# Reading a Nanobody Interface on a Recombinase Catalytic Domain

The target is a resolvase/invertase-type recombinase catalytic domain-containing protein from Streptomyces sp. NBS 14/10.

Target sequence: MSLGRTYQVDRYGIYERLSRVTEASTSIERQDEACRVEVRRRNGRVVGVWTDEGVSGAKPPLERPGMRELLDHVMGMDALMVWKIDRIARSFLGFAEIVKKLDDHNVALISATEPVDMSGPTGR

Starting nanobody, each chain being numbered sequentially: EVQLAESGGGLVEPGGSLRLSCAASGRALIILMMGWGRQAPGKQRELVATIFNDGHADYVDSVKGRFTISRDNAKNTVYLQMNSLKPEDTAVYYCNAIYASPGGSFPFSWGQGTQVTVSS

A model of the two together, with the target as the first chain:
Amino acid sequence: MSLGRTYQVDRYGIYERLSRVTEASTSIERQDEACRVEVRRRNGRVVGVWTDEGVSGAKPPLERPGMRELLDHVMGMDALMVWKIDRIARSFLGFAEIVKKLDDHNVALISATEPVDMSGPTGR
Amino acid sequence: EVQLAESGGGLVEPGGSLRLSCAASGRALIILMMGWGRQAPGKQRELVATIFNDGHADYVDSVKGRFTISRDNAKNTVYLQMNSLKPEDTAVYYCNAIYASPGGSFPFSWGQGTQVTVSS
């Protein structure tokens, strides 16, 4: 793996997003717990948590307050952890743009749940 | 490691067309998305089109209606059909891919680039 330079992933940011406030209450707590468990499993530490509540995945990521603030702190992290990649964006171009920006700063994007799904019964 | 190889660049007159191809080769990683970016002289490289493994495509506004991205999953190849080319489309065009790794990361990579020049 040399799509950047990251050999030691120690400092994790967490990004959380919900489109609806009622779903948000239970879902934010679940996202946060899942991300923190996965960071701990990787022997990392959480250096920040950024949250966008009541924000549609269709909204451009750079227009989201939490995502903008997170991007101002990318120099302080080695990886960004999310529950699922759809927390980043619902548009594929929007997702690709965030992945590119993280890559420009040698920050890995990691999903807490999708590697398990991809390596599980379906490999997806 | 996956390698990306672009082809199809060249010199074309305004209003003309070109078709770029990019083949992915190598091992092991699931390619989640492929796409194209471009870098004009003196500018930063920017994404212009992307396509997900189910065929869903997105474009930046400046190329919508003129460029079409498509893929052949059997060949791990993505294409960019560029019609109605304008001088401002002049750039090195880079294929890119976003992968899904078994470790849960989503690495990003660029190809070597192919020059597209639109000039009278």

Every structure and every binding effect described here is computed, not measured.

## CDR2 over F92, and its neighbours

In the binder's CDR2, F52 and H56 both pack against the target's F92. Suppose F52A and H56S were present. Would this binder become a poorer binder of the target? No, it is predicted to be about as good as before. A52 and S56 both still reach F92, so the smaller side chains seem to be tolerated here. The running best stays as the starting design.

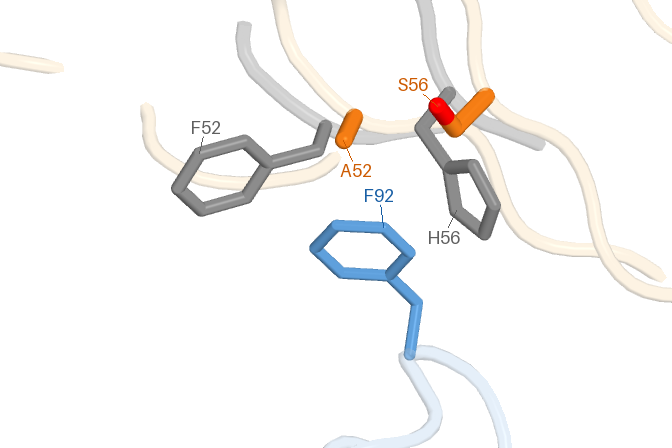
F52A and H56S beside the target's F92, with the old side chains gray, the new ones orange and the target blue. In every panel, a dashed line is a polar contact in that particular model; only those that persist from model to model count as bonds in the text.

The next trial takes F52A again, with L32F in CDR1 and S105Y in CDR3. L32 only grazes the target's I85 and F95, F52 lies on F92, and S105 just reaches L109 and I110. If these three edits were the only differences from the running best, would binding remain the same? No, it is predicted to increase. F32 now packs on I85, A52 keeps F92, and Y105 packs on A108 and I110, though the binder's T50 loses F92. The larger aromatic rings probably cover more of the target's nonpolar surface. All three edits are carried forward, and their shares can't be separated.

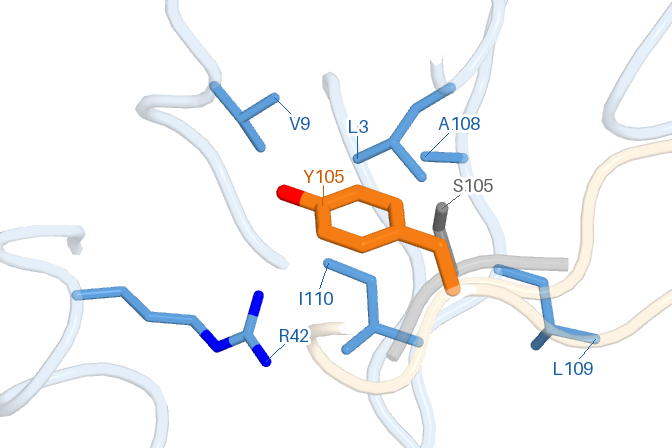
S105Y, drawn with the target's L3, V9, R42, A108, L109 and I110.

I30 in CDR1 and P107 in CDR3 have no steady contact with the target. Will the target be bound less tightly after I30S and P107K? No, more tightly, by prediction. S30 still touches nothing, while K107 comes near the target's V99, D103 and A108. The pose shifts: Y105 gains packing on V9 and an H-bond to Y12, and F106 gains F95, while G104 gives up a backbone pairing with S111. A positive lysine near the negative D103 may help. Both edits join the running best.

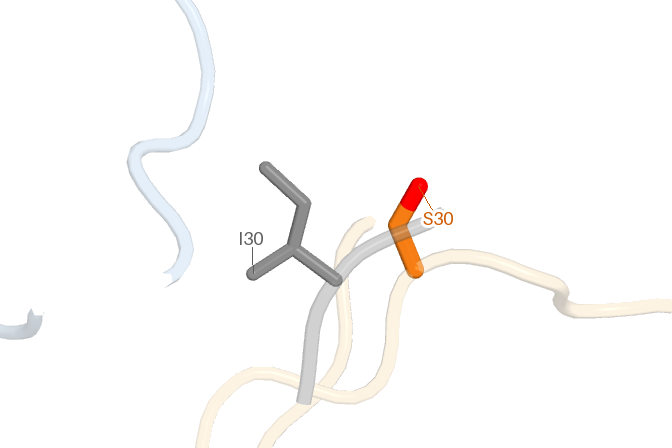
I30S in CDR1, with no target residue close enough to be drawn.

## CDR1 and CDR3 around the target's F95

In the running best, F32 packs on the target's F95. D58 packs on L93, and its side chain H-bonds to the backbone of F92 and L93. Does the pair F32I and D58N compromise recognition of the target? Yes, recognition is predicted to be badly compromised. I32 keeps F95 and N58 keeps L93, but the H-bonds from position 58 are gone, as are those from Y105 to the target's Y12 and R42. The lost polar contacts are a likely cause, though neither edit can be blamed alone. The running best is unchanged.

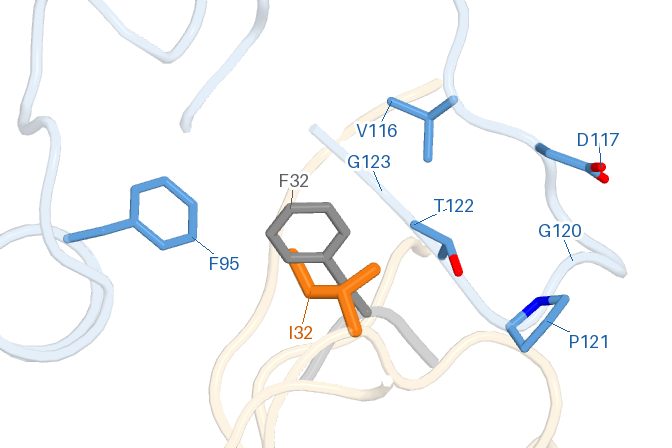
F32I, drawn with the target's F95, V116, D117, G120, P121, T122 and G123.

F32 is tried again, this time with F108, which packs on the target's V99, K100 and D103. Suppose F32Y and F108Y were present. Would this binder become a poorer binder of the target? Yes, a far poorer one, according to the prediction. Both tyrosines keep the packing of the residues they replace, yet Y105 loses its H-bonds to Y12 and R42, and F106 loses V116. Perhaps the added hydroxyls sit poorly among nonpolar neighbours. Neither edit is kept.

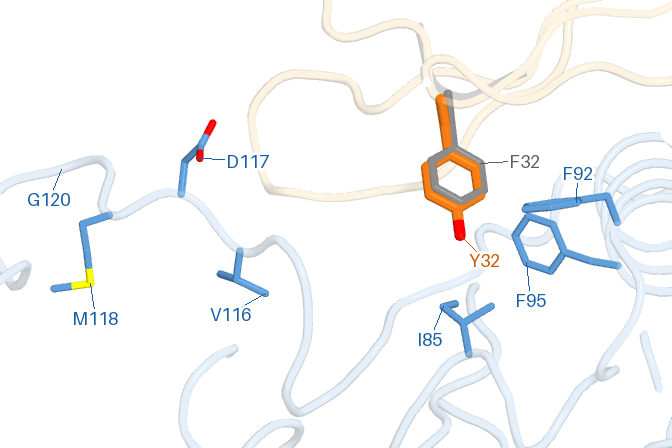
F32Y, drawn with the target's I85, F92, F95, V116, D117, M118 and G120.

I98 packs on the target's F95, A96 and V99. Y105 packs on V9, A108 and I110 and H-bonds to Y12 and R42. If I98L and Y105S were the only differences from the running best, would binding remain the same? No, it is predicted to decrease sharply. The model settles on no reliable placement, so the new contacts can't be read. Serine has no ring to replace tyrosine's broad packing, which may be part of the reason. The running best stands.

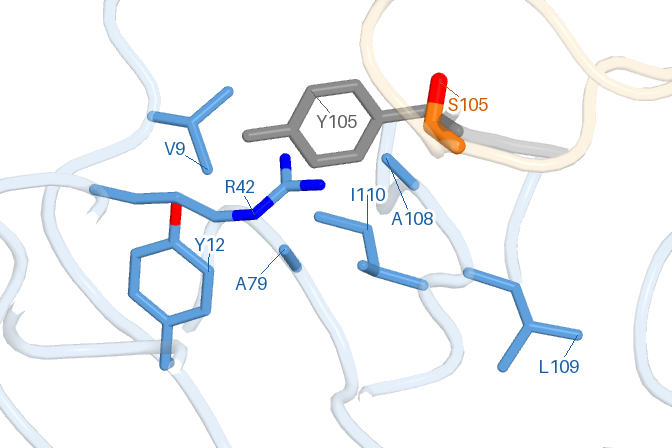
Y105S, drawn with the target's V9, Y12, R42, A79, A108, L109 and I110.

A100 packs on the target's V116, and its neighbour S101 has no steady contact. Will the target be bound less tightly after A100V and S101L? No, it is expected to be bound more tightly. Neither new side chain holds a steady contact of its own. Elsewhere, K107 forms a salt bridge with the target's D103, and the backbone of F108 H-bonds to D103. The contacts don't show how the two edits bring this about. Both are carried forward.

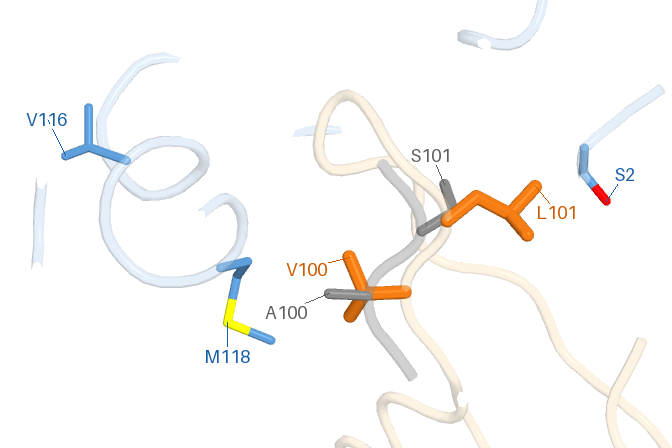
A100V and S101L, drawn with the target's S2, V116 and M118.

R27 in CDR1 touches nothing steadily, while I98 still packs on the target's F95, A96 and V99. Does the pair R27F and I98M compromise recognition of the target? Yes, severely, in the prediction. F27 makes no contact and M98 keeps all three of its partners, but the pose shifts. M33 loses F95, D58 loses its H-bond to the backbone of L93, and the backbone of G103 loses its H-bond to R42. New contacts from G104 to L109 and from Y105 to N106 and V107 apparently don't compensate. Both edits are dropped.

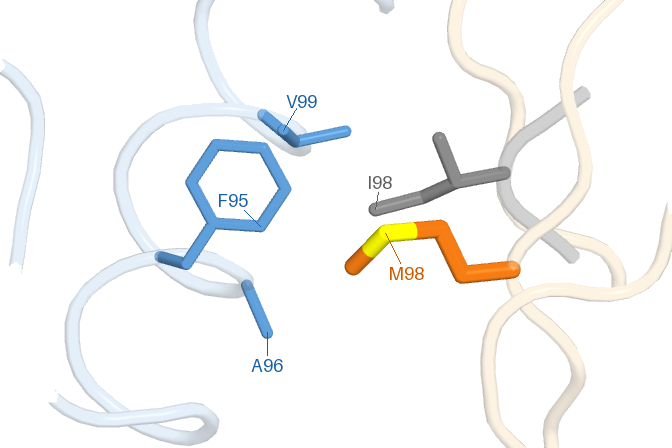
I98M, drawn with the target's F95, A96 and V99.

## The CDR3 stretch from G103 to F108

Three edits come together next: D58L, G103Q and F106L. D58 H-bonds to the backbone of the target's F92 and L93, and the backbone of G103 H-bonds to R42. F106 packs on I85, F95 and L109 and pairs with L109 backbone to backbone. Suppose all three edits were present. Would this binder become a poorer binder of the target? Yes, a much poorer one, as modelled. L58 packs on S91, F92 and L93 but can't H-bond through its side chain. Q103 keeps the R42 bond. L106 keeps L109 but loses I85 and F95, and the backbone of F108 loses D103. The losses at 58 and 106 may both matter. The running best is unchanged.

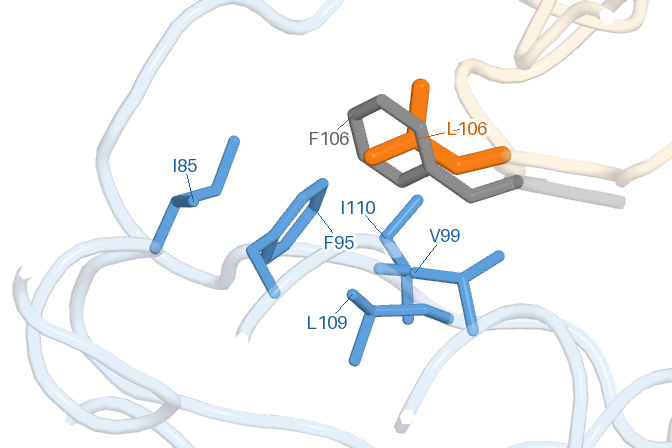
F106L, drawn with the target's I85, F95, V99, L109 and I110.

The backbone of G103 H-bonds to the target's R42, and K107 forms a salt bridge with D103. If G103E and K107T were the only differences from the running best, would binding remain the same? No, it is predicted to decrease. E103 keeps its backbone bond, but T107 merely comes near V99 and D103. Y105 loses its H-bond to R42, and F108 its backbone bond to D103, despite new packing by F32 on F92 and M118. Uncharged threonine can't form the salt bridge, a likely part of the cost. Neither edit is kept.

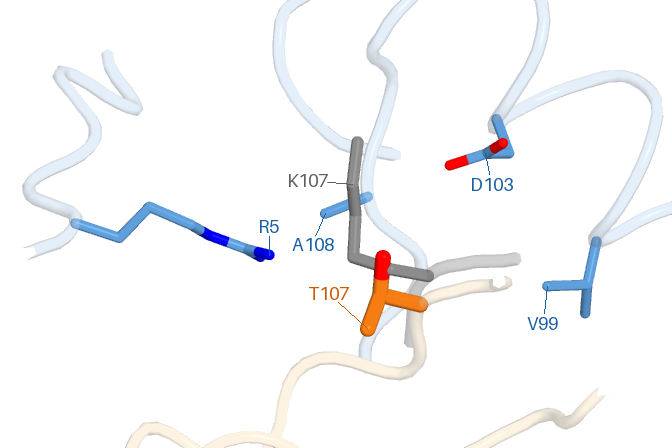
K107T, drawn with the target's R5, V99, D103 and A108.

M33 packs on the target's F92 and F95. F106 packs on I85, F95 and L109, with its backbone paired to L109. Will the target be bound less tightly after M33I and F106M? No, more tightly, the prediction says. I33 keeps both partners. M106 keeps F95, L109 and the backbone pairing, and trades I85 for I110. F32 gains F92, V100 gains V116 and Y105 gains A79, while L47 loses L93 and D58 loses its bond to the backbone of L93. Both new side chains stay nonpolar, which probably suits these surroundings. Both edits are carried forward.

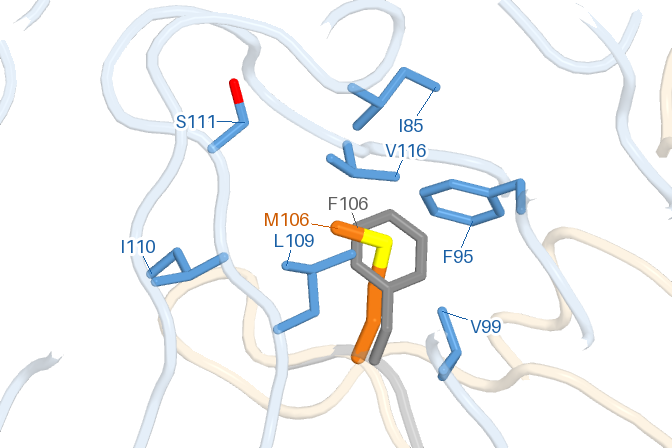
F106M, drawn with the target's I85, F95, V99, L109, I110, S111 and V116.

N53 in CDR2 packs on the target's M118. F108 packs on V99, K100 and D103, with a backbone H-bond to D103. Does the pair N53W and F108Y compromise recognition of the target? Yes, recognition is predicted to be compromised. Yet W53 and Y108 keep every one of these contacts, so the contacts don't explain the loss. The running best stays as it was.

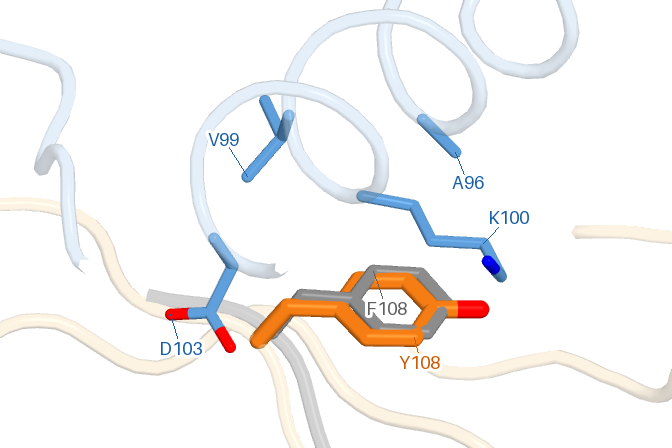
F108Y, drawn with the target's A96, V99, K100 and D103.

Y105 now packs on the target's V9, A79, A108 and I110 and H-bonds to Y12 and R42. K107 has its salt bridge with D103, an H-bond to N106 and packing on A108. Suppose Y105V and K107W were present. Would this binder become a poorer binder of the target? Yes, by a wide margin, in the prediction. V105 keeps only I110. W107 packs on R5, N106, V107 and A108, but without the salt bridge or the H-bond. Two nonpolar side chains probably can't replace that polar network. Both edits are dropped.

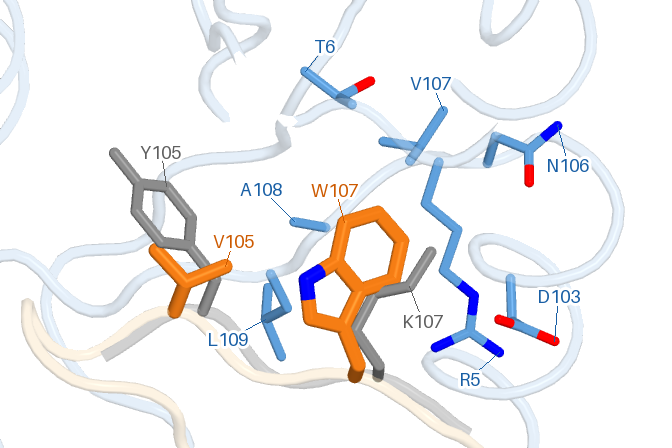
Y105V and K107W, drawn with the target's R5, T6, D103, N106, V107, A108 and L109.

Y105 is tried once more, alongside F108 with its packing on the target's V99, K100 and D103 and its backbone bond to D103. If Y105W and F108L were the only differences from the running best, would binding remain the same? No, it is predicted to fall steeply. W105 packs on Y7, V9, A108 and I110 but loses the H-bonds to Y12 and R42. L108 keeps its packing, but not the backbone bond. Size alone apparently doesn't make up for the lost H-bonds. The running best stands.

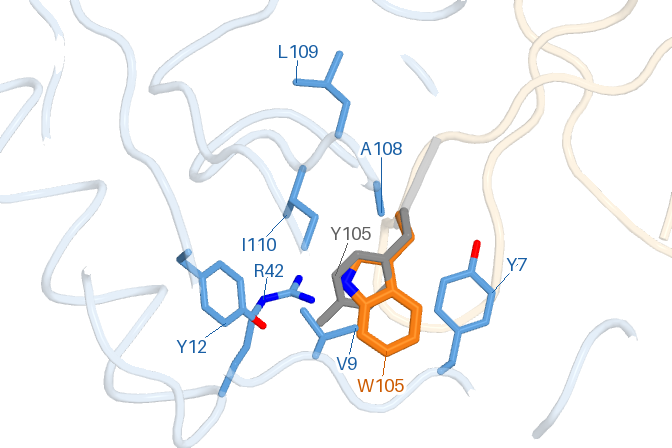
Y105W, drawn with the target's Y7, V9, Y12, R42, A108, L109 and I110.

T50 packs on the target's F92 and L93, and I98 on F95, A96 and V99. Will the target be bound less tightly after T50L and I98Q? Yes, far less tightly, by prediction. L50 keeps both partners, but Q98 keeps only A96. The pose shifts, F32 loses I85 and F92, and I33 loses F95. Polar glutamine is probably a poor match for this nonpolar patch. Neither edit is kept.

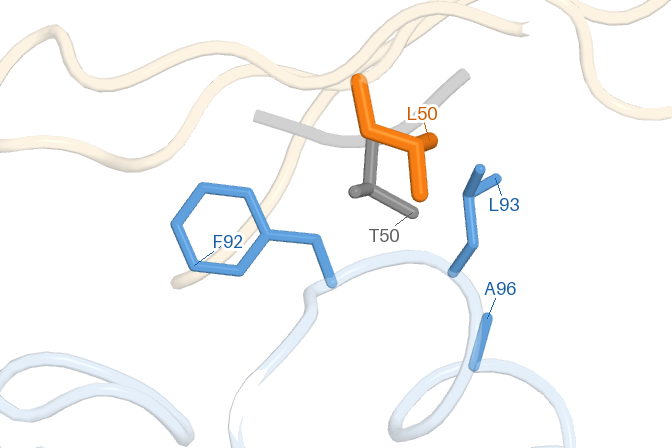
T50L, drawn with the target's F92, L93 and A96.

The overall best is therefore the design that M33I and F106M completed, predicted to bind far better than the start: EVQLAESGGGLVEPGGSLRLSCAASGRALSIFIMGWGRQAPGKQRELVATIANDGHADYVDSVKGRFTISRDNAKNTVYLQMNSLKPEDTAVYYCNAIYVLPGGYMKFSWGQGTQVTVSS

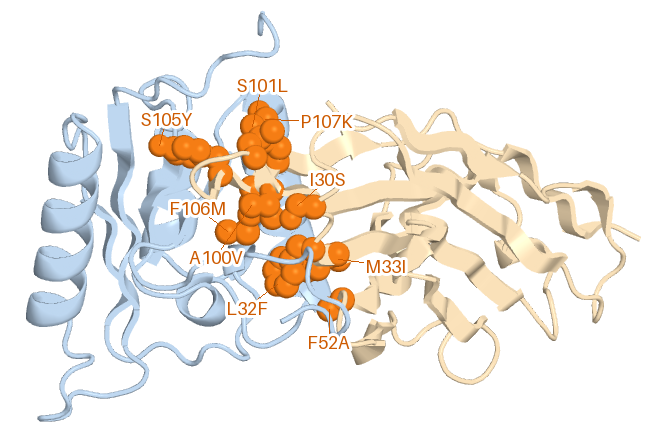
The whole final complex, with the target pale blue, the binder pale orange and the side chains that differ from the start as orange spheres.

## What this target wants from a binder

The predictions favor a nonpolar core facing the target's F92, F95, A96 and V99, built from F32, I33 and I98. Every trial that replaced F32 (with I or Y) or I98 (with L, M or Q) in the running best fell far behind, though always with a companion edit.

Beside that core, they favor an acidic D58 for the backbone of F92, and a small residue at 52 is tolerated. Asparagine and leucine at 58 both came with large losses.

Along CDR3, they favor Y105, which combines an aromatic ring with H-bonds to Y12 and R42; serine, valine and tryptophan all accompanied large losses. They also favor a positive K107 facing D103, a nonpolar M106 against F95 and L109, and F108 against V99 and K100. Best avoided are an uncharged residue at 107 and a tyrosine or leucine at 108. Since edits were always tried together, each of these lessons is a lean, not a proof.